The target is a DUF45 domain-containing protein from Desulfatirhabdium butyrativorans, possibly a single domain of it. The site of interest spans several strands and their neighbouring loops and helices, mixing charged and hydrophobic side chains.

Target sequence: MNTFSSDQLTIVREAASMAEELVHEHHRLSGASGKMPRYDLRTLAELQPHEIADGPLAQVIRYEARPTSRMLGSATFDFYTICLQDHRILEVMKEHPQMKLFPFILYLVVHELIHIARFGKFLQYYEAGEEKRLAEEKRVHEITRTILDRLRLEGLSEILAFSDRLLLSIDQLAVTQKPS

The binder is a 126-residue nanobody, numbered sequentially rather than by an antibody scheme.

Starting sequence: QVQLVESGGGSVQAGGSLRLSCAASGNTSRIFIMGWFRQAPGKEREGVAALVTFNDKTYYADSVKGRFTVSLDNAKNTVYLQMNSLKPEDTALYYCAALVPKYSSDPGYLDFTDYWGQGTQVTVSA

Modelled complex:
Amino acid sequence: MNTFSSDQLTIVREAASMAEELVHEHHRLSGASGKMPRYDLRTLAELQPHEIADGPLAQVIRYEARPTSRMLGSATFDFYTICLQDHRILEVMKEHPQMKLFPFILYLVVHELIHIARFGKFLQYYEAGEEKRLAEEKRVHEITRTILDRLRLEGLSEILAFSDRLLLSIDQLAVTQKPS
Amino acid sequence: QVQLVESGGGSVQAGGSLRLSCAASGNTSRIFIMGWFRQAPGKEREGVAALVTFNDKTYYADSVKGRFTVSLDNAKNTVYLQMNSLKPEDTALYYCAALVPKYSSDPGYLDFTDYWGQGTQVTVSA
Repeated sequence: MNTFSSDQLTIVREAASMAEELVHEHHRLSGASGKMPRYDLRTLAELQPHEIADGPLAQVIRYEARPTSRMLGSATFDFYTICLQDHRILEVMKEHPQMKLFPFILYLVVHELIHIARFGKFLQYYEAGEEKRLAEEKRVHEITRTILDRLRLEGLSEILAFSDRLLLSIDQLAVTQKPS
Repeated sequence: QVQLVESGGGSVQAGGSLRLSCAASGNTSRIFIMGWFRQAPGKEREGVAALVTFNDKTYYADSVKGRFTVSLDNAKNTVYLQMNSLKPEDTALYYCAALVPKYSSDPGYLDFTDYWGQGTQVTVSA
């Protein structure tokens, strides 16, 4: 599977940084209380086998983090990982040369950060079935467009047009639950 | 990698105050928890105070609750421990620790990698 090159990783980190700023500003302006949940962003070389998927361009995986320090007692924490699927992203860019890396990663990371910001609400509907999951994806896409439509970034309109057509295939929200 | 450097230790009389600092450098964006531990001669290392970086939730050992305050300056990647009403029993080598998430062998879980400073001595005389 093809991974991002060193030069491409630089672009990915810059786009992710911009995505963080945009989502933070949107969160502040919308009057939302509390801080954004903590997350990590990983590319294919950093992904575990279960974090690699065929089809989606990115996915969010929720982990339960368990510190071993006795001072923290039995405290556990939700930790989110945005898993970029380099091989799929690069394949789409090869098939659609108008889709450039920076605006593509910007869209994907904004989209996934909005999922993370809404993750508690999504978990409430997780067992509700496919209709609720589809509705959430449409809502996340709408919010993503609201954030990005204000930008005059070259290449972004091509990304947004592509994502409108492939809404359900862009990402996969995977929830890693506690073992039963 | 994360590097931690403590400062602010010293000698003080009982009832006094000290403020410890711990500056973090390296891959600090991945630090999830910062905390203070201490070890007195002949005793096991024990947790003193901890702070969750993303929501500022704090934890304290019962022996220091009400007297010690942990805080974080995100701009400087520096955690502080304000120690008031110090007792001779607080005499110890104080360590800063940073906890960074790592994969667990148990799917669906993350564990932590611990990074430690070299410690700063606090001595409280009667």

Every structure and binding outcome here is computed, not measured. Each step mutates the best binder so far, called the reference. Initially this is the starting design, which the model cannot place confidently.

## Step 1: Three CDR3 positions

What happens when tyrosine 103 goes to proline, aspartate 106 to serine and tyrosine 109 to arginine? None has a reliable contact yet.

Prediction: The variant is less likely to bind, by the model. It also lacks a dependable pose, so contacts offer no explanation.

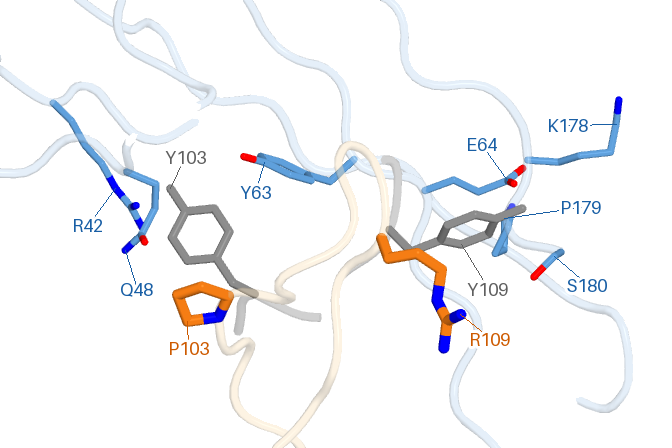
Tyrosine 103 to proline and tyrosine 109 to arginine near target Arg42, Tyr63 and Glu64, with old side chains gray, new ones orange and target residues blue. These views use one predicted model apiece and draw its polar contacts as dashes; the text goes by what most predictions agree on, which may be fewer bonds.

## Step 2: Position 111

Does aspartate 111 to glutamate matter, at a CDR3 position with no established partner?

Prediction: Predicted affinity is essentially unchanged. The longer side chain keeps the charge, the placement stays uncertain, and the reference stands.

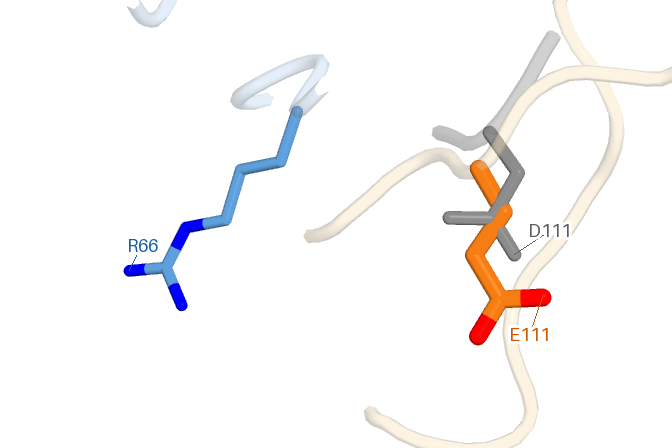
Aspartate 111 to glutamate beside target Arg66.

## Step 3: Position 99

What about leucine 99 to glutamate, putting a charge at another CDR3 position without known contacts?

Prediction: This is a better predicted binder and becomes the reference. A pose emerges, with the glutamate hydrogen-bonding to target Thr68 and the backbone of Thr68 and Ser69. A carboxylate can accept hydrogen bonds that leucine's side chain cannot, which probably anchors it to this loop.

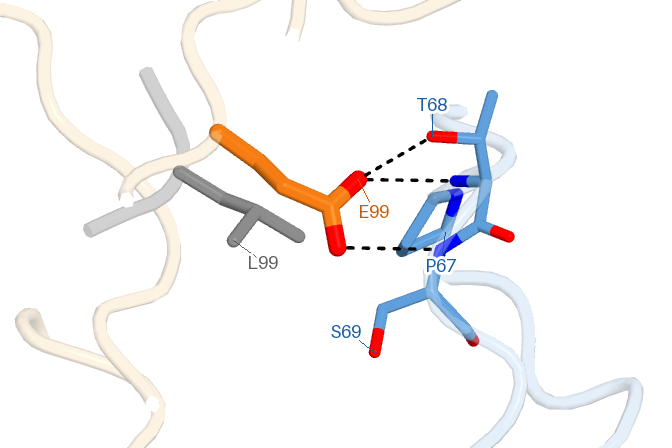
Leucine 99 to glutamate with target Pro67, Thr68 and Ser69.

## Step 4: Along CDR3

How do serine 104 to glycine, leucine 110 to threonine and aspartate 111 to proline fare? The serine hydrogen-bonds to target Arg66, and the aspartate forms a salt bridge with it. The leucine rests on target Tyr63, Ala65 and Phe79, pairing backbones with Glu64 and Arg66.

Prediction: Predicted affinity decreases sharply, and the pose is lost. Threonine offers less hydrophobic surface and proline may distort the backbone pairing, though neither is tested alone.

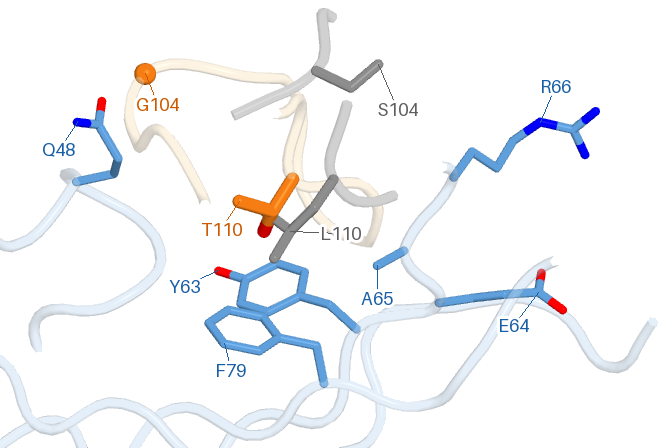
Leucine 110 to threonine and serine 104 to glycine near target Tyr63, Arg66 and Phe79.

## Step 5: All three loops

What follows from isoleucine 33 to tryptophan, aspartate 56 to tyrosine and phenylalanine 112 to leucine? These respectively contact target Pro67 and Leu72, form a salt bridge with Lys35, and cover Ala65 through Pro67.

Prediction: The combination is expected to reduce affinity. No reliable placement remains; crowding, the missing charge or thinner packing could each contribute.

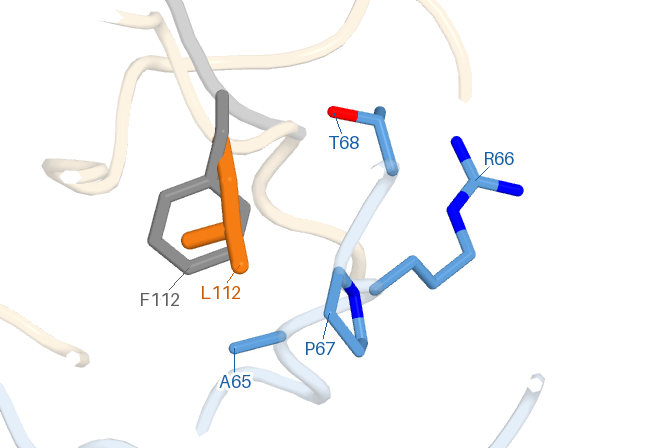
Phenylalanine 112 to leucine beside target Ala65, Arg66 and Pro67.

## Step 6: Hydrophobic positions

Consider phenylalanine 32 to aspartate, leucine 110 to lysine and phenylalanine 112 to valine. The first lies against target Arg38, Phe77 and Phe79, the others along Tyr63 to Pro67. What is the effect?

Prediction: The model finds binding far less likely and cannot settle on a pose. Charges facing hydrophobic surface are plausibly costly, as is shrinking an aromatic ring to valine.

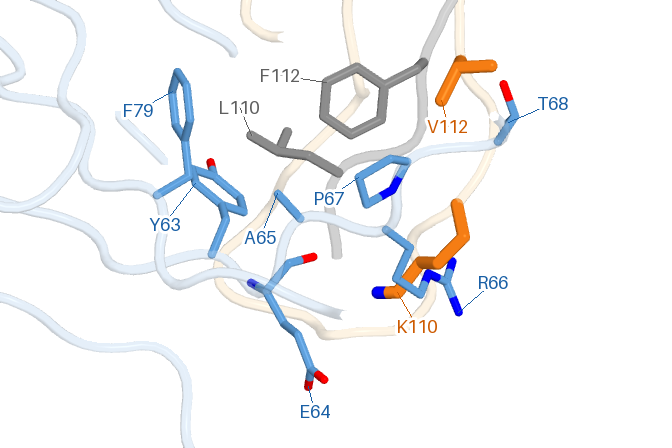
Leucine 110 to lysine and phenylalanine 112 to valine, overlaid on the reference pose near target Tyr63, Pro67 and Phe79.

## Step 7: Polar positions

What do serine 29 to arginine, serine 104 to glycine and aspartate 106 to lysine do? Serine 29 has a backbone hydrogen bond to target Arg38. The other two engage Arg66, by a hydrogen bond and a salt bridge.

Prediction: Predicted affinity increases, and all three mutations enter the reference. The new residues only graze target Arg38, Gln48 and Tyr63. Elsewhere, binder Tyr103 trades a hydrogen bond with target Glu51 for one with Asp40, and binder Arg30 leaves the like-charged target Arg42. The benefit may therefore be indirect.

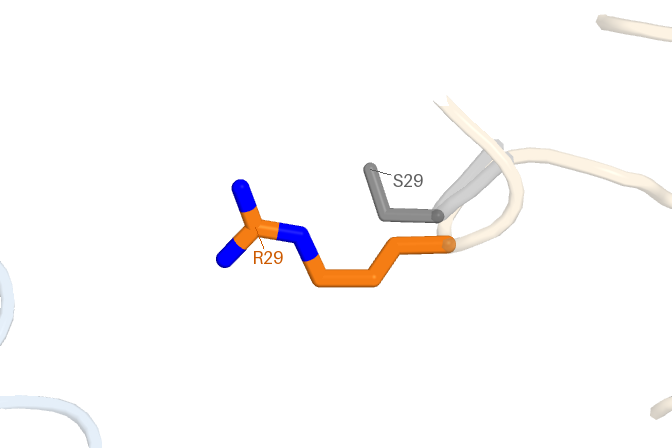
Serine 29 to arginine, with no target residue close enough to draw.

## Step 8: Positions 109 and 114

Tyrosine 109 leans on target Glu64 and Pro179, and aspartate 114 hydrogen-bonds to Thr68. What comes of tyrosine 109 to arginine with aspartate 114 to methionine?

Prediction: The pair is expected to enhance affinity and is carried forward. Methionine hardly reaches target Thr68, and the arginine lies against Arg66 despite their like charges, so these contacts explain little. A backbone hydrogen bond gained between binder Leu110 and target Arg66 may help. The same arginine featured in step 1, suggesting that context matters.

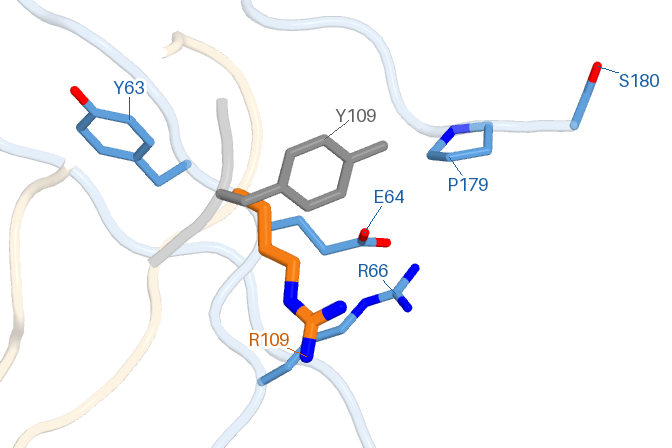
Tyrosine 109 to arginine near target Glu64, Arg66 and Pro179.

## Step 9: CDR1 and CDR2

Do glycine 35 to alanine, asparagine 55 to glutamine and tyrosine 59 to phenylalanine matter? Only the tyrosine has steady contacts, with target Met71 and Leu72.

Prediction: This variant is more likely to bind, by the model, and becomes the reference. Phenylalanine retains target Leu72, glutamine brushes Phe77, and alanine makes no lasting contact. Dropping a hydroxyl may suit this hydrophobic patch, but no mutation can be credited individually.

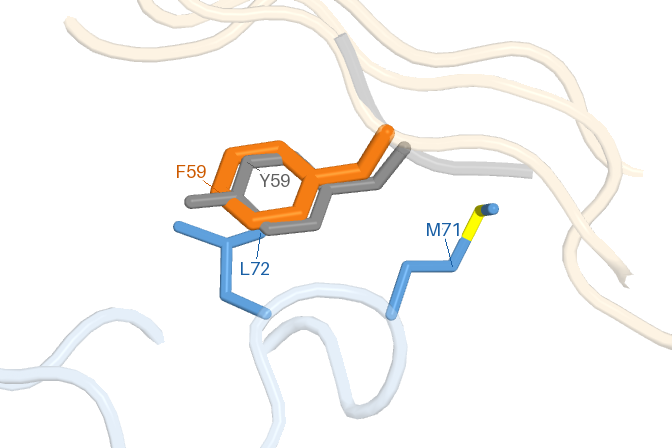
Tyrosine 59 to phenylalanine beside target Met71 and Leu72.

## Step 10: Two phenylalanines

What about phenylalanine 32 to tyrosine and phenylalanine 59 to lysine? The former sits on target Pro67, Phe77 and Phe79, the latter on Leu72.

Prediction: The result is a poorer predicted binder. Tyrosine keeps target Phe79, meets Arg38 and hydrogen-bonds to the Tyr39 backbone, but leaves Pro67 and Phe77. Lysine still touches Leu72. The new bond apparently fails to repay the weaker hydrophobic fit.

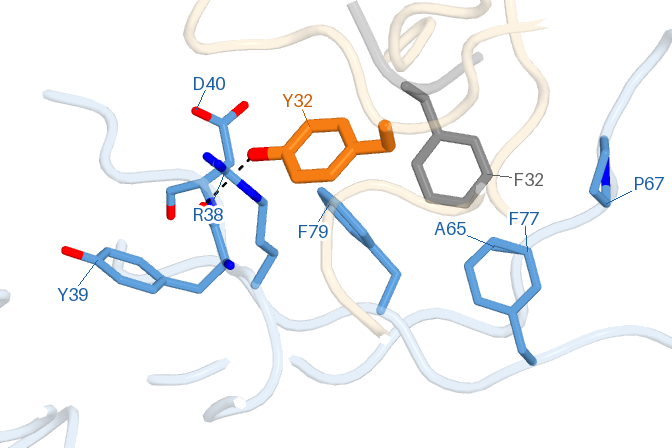
Phenylalanine 32 to tyrosine among target Tyr39, Pro67, Phe77 and Phe79.

## Step 11: Three charges

How do arginine 29 to serine, arginine 30 to serine and glutamate 99 to leucine fare? Arginine 29 skims target Arg13 and Arg38. Arginine 30 forms salt bridges with Asp40 and Glu46 and bonds to the Leu41 backbone, while the glutamate holds Thr68 and Ser69.

Prediction: A large reduction in affinity is expected. The pose dissolves, probably because two polar anchors disappear together.

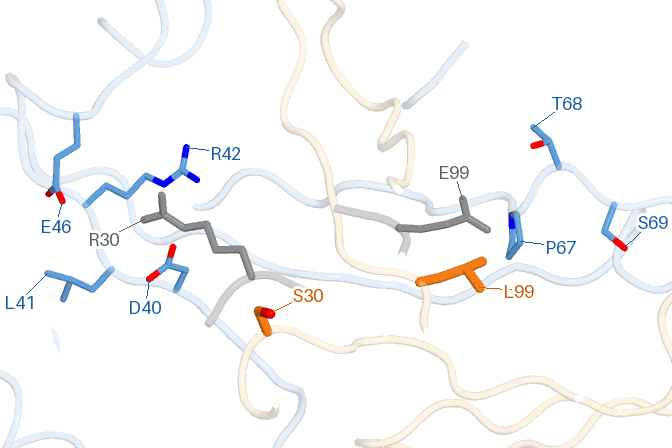
Glutamate 99 to leucine and arginine 30 to serine with target Asp40, Glu46, Thr68 and Ser69.

## Step 12: Positions 101 and 105

Proline 101 touches target Phe79, and the backbone of serine 105 hydrogen-bonds to His50. What follows from proline 101 to alanine and serine 105 to asparagine?

Prediction: Predicted affinity decreases. Alanine loses target Phe79, asparagine only brushes Gln48 and His50, and binder Leu110 loses its backbone bond to target Arg66. CDR3 may be less well seated.

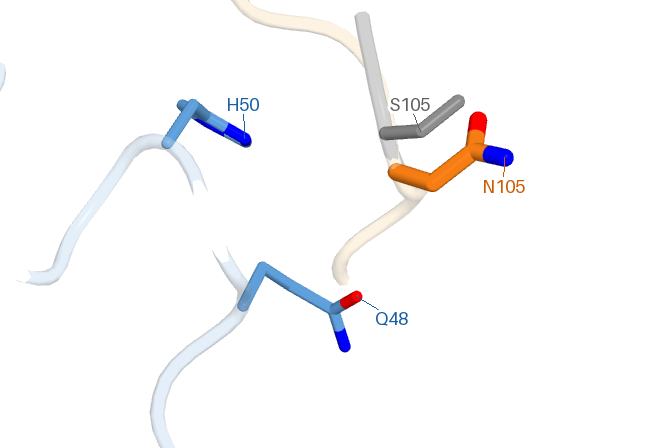
Serine 105 to asparagine near target Gln48 and His50.

## Step 13: Positions 30, 50 and 103

What do arginine 30 to histidine, alanine 50 to lysine and tyrosine 103 to serine do? The arginine bridges target Asp40 and Glu46, and the alanine touches Met71. The tyrosine lies on Arg42 and Tyr63, hydrogen-bonding to Asp40 and Gln48.

Prediction: This is a much poorer predicted binder, with no dependable pose. Histidine is short and mostly neutral, lysine may crowd target Met71, and serine lacks the ring; any could be responsible.

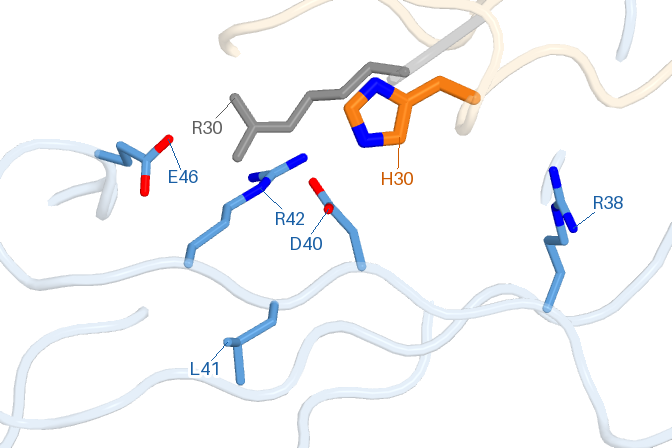
Arginine 30 to histidine near target Asp40, Leu41 and Glu46.

## Step 14: Positions 30, 57 and 108

How about arginine 30 to lysine, lysine 57 to arginine and glycine 108 to threonine? Arginine 30 holds the target's acidic pair, lysine 57 grazes Phe77, and the glycine pairs backbones with Glu64.

Prediction: Binding becomes far less likely, by the model, and the placement is uncertain. Lysine may not reproduce arginine's spread of hydrogen bonds, or threonine may disfavor the backbone shape glycine allows.

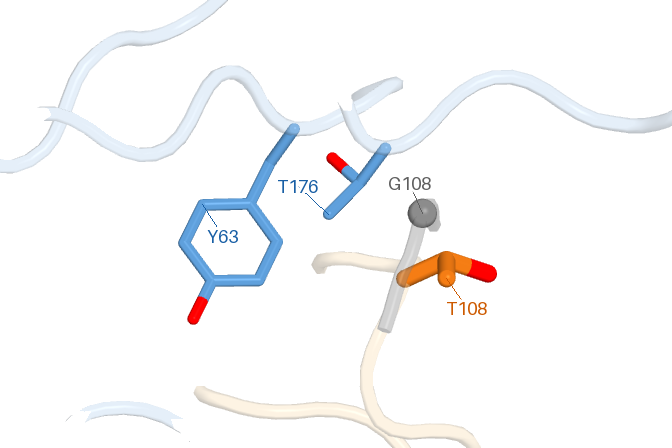
Glycine 108 to threonine near target Tyr63 and Thr176.

## Step 15: Two aromatic rings

What results from phenylalanine 32 to proline and tyrosine 103 to serine? The rings cover target Pro67, Phe77 and Phe79, and Arg42 and Tyr63, respectively.

Prediction: Predicted affinity decreases steeply. Proline keeps only target Phe79, and serine scarcely reaches Arg42 and Gln48. Binder Arg30 also abandons target Asp40 and gains Glu20, suggesting that the rings help position their neighbours.

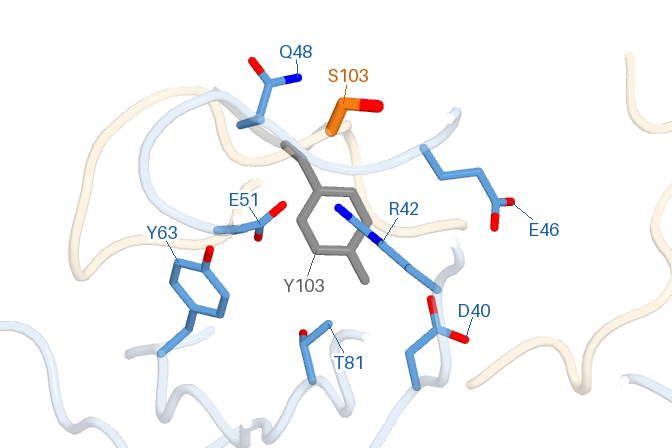
Tyrosine 103 to serine near target Asp40, Arg42 and Tyr63.

## Step 16: Position 110

What does leucine 110 to glutamine do alone, where the leucine meets target Tyr63, Ala65 and Phe79?

Prediction: It is expected to reduce affinity. Glutamine preserves the backbone pairing and hydrogen-bonds to target Arg42, but loses Ala65. Binder Arg30 and Tyr103 also lose bonds to target Glu46 and Asp40, respectively. Together with threonine and lysine earlier, this suggests a preference for a nonpolar side chain.

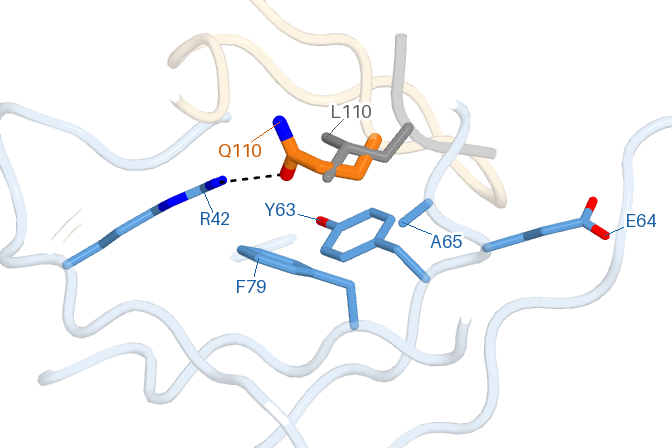
Leucine 110 to glutamine among target Arg42, Tyr63, Ala65 and Phe79.

## What the predictions favor

The best design is the reference from step 9, carrying the mutations of steps 3, 7, 8 and 9. It is a far better predicted binder than the start, with a moderately confident interface.

Final sequence: QVQLVESGGGSVQAGGSLRLSCAASGNTRRIFIMAWFRQAPGKEREGVAALVTFQDKTFYADSVKGRFTVSLDNAKNTVYLQMNSLKPEDTALYYCAAEVPKYGSKPGRLDFTMYWGQGTQVTVSA

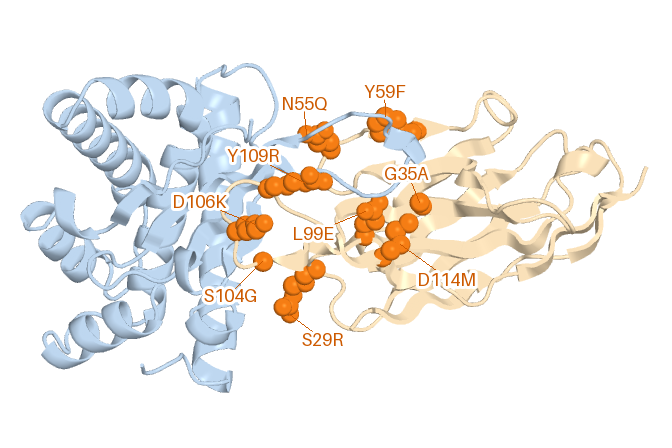
The final complex, with the target pale blue, the binder pale orange and side chains that differ from the start as orange spheres.

The clearest evidence favors two binder residues: Glu99, bonding to the target's Thr68 and Ser69 loop, and nonpolar Leu110, against target Tyr63, Ala65 and Phe79.

Grouped mutations give less direct support for the rest. The predictions favor binder Arg30 facing target Asp40 and Glu46, and binder Tyr103 across target Arg42 and Tyr63. Binder Phe32, Ile33, Phe59, Pro101 and Phe112 supply hydrophobic cover for target Pro67, Leu72, Phe77 and Phe79, while binder Gly108 pairs backbones with target Glu64.

The predictions argue against shrinking these aromatic rings, replacing binder Arg30, or trading hydrophobic packing for polar groups, even when a new hydrogen bond forms.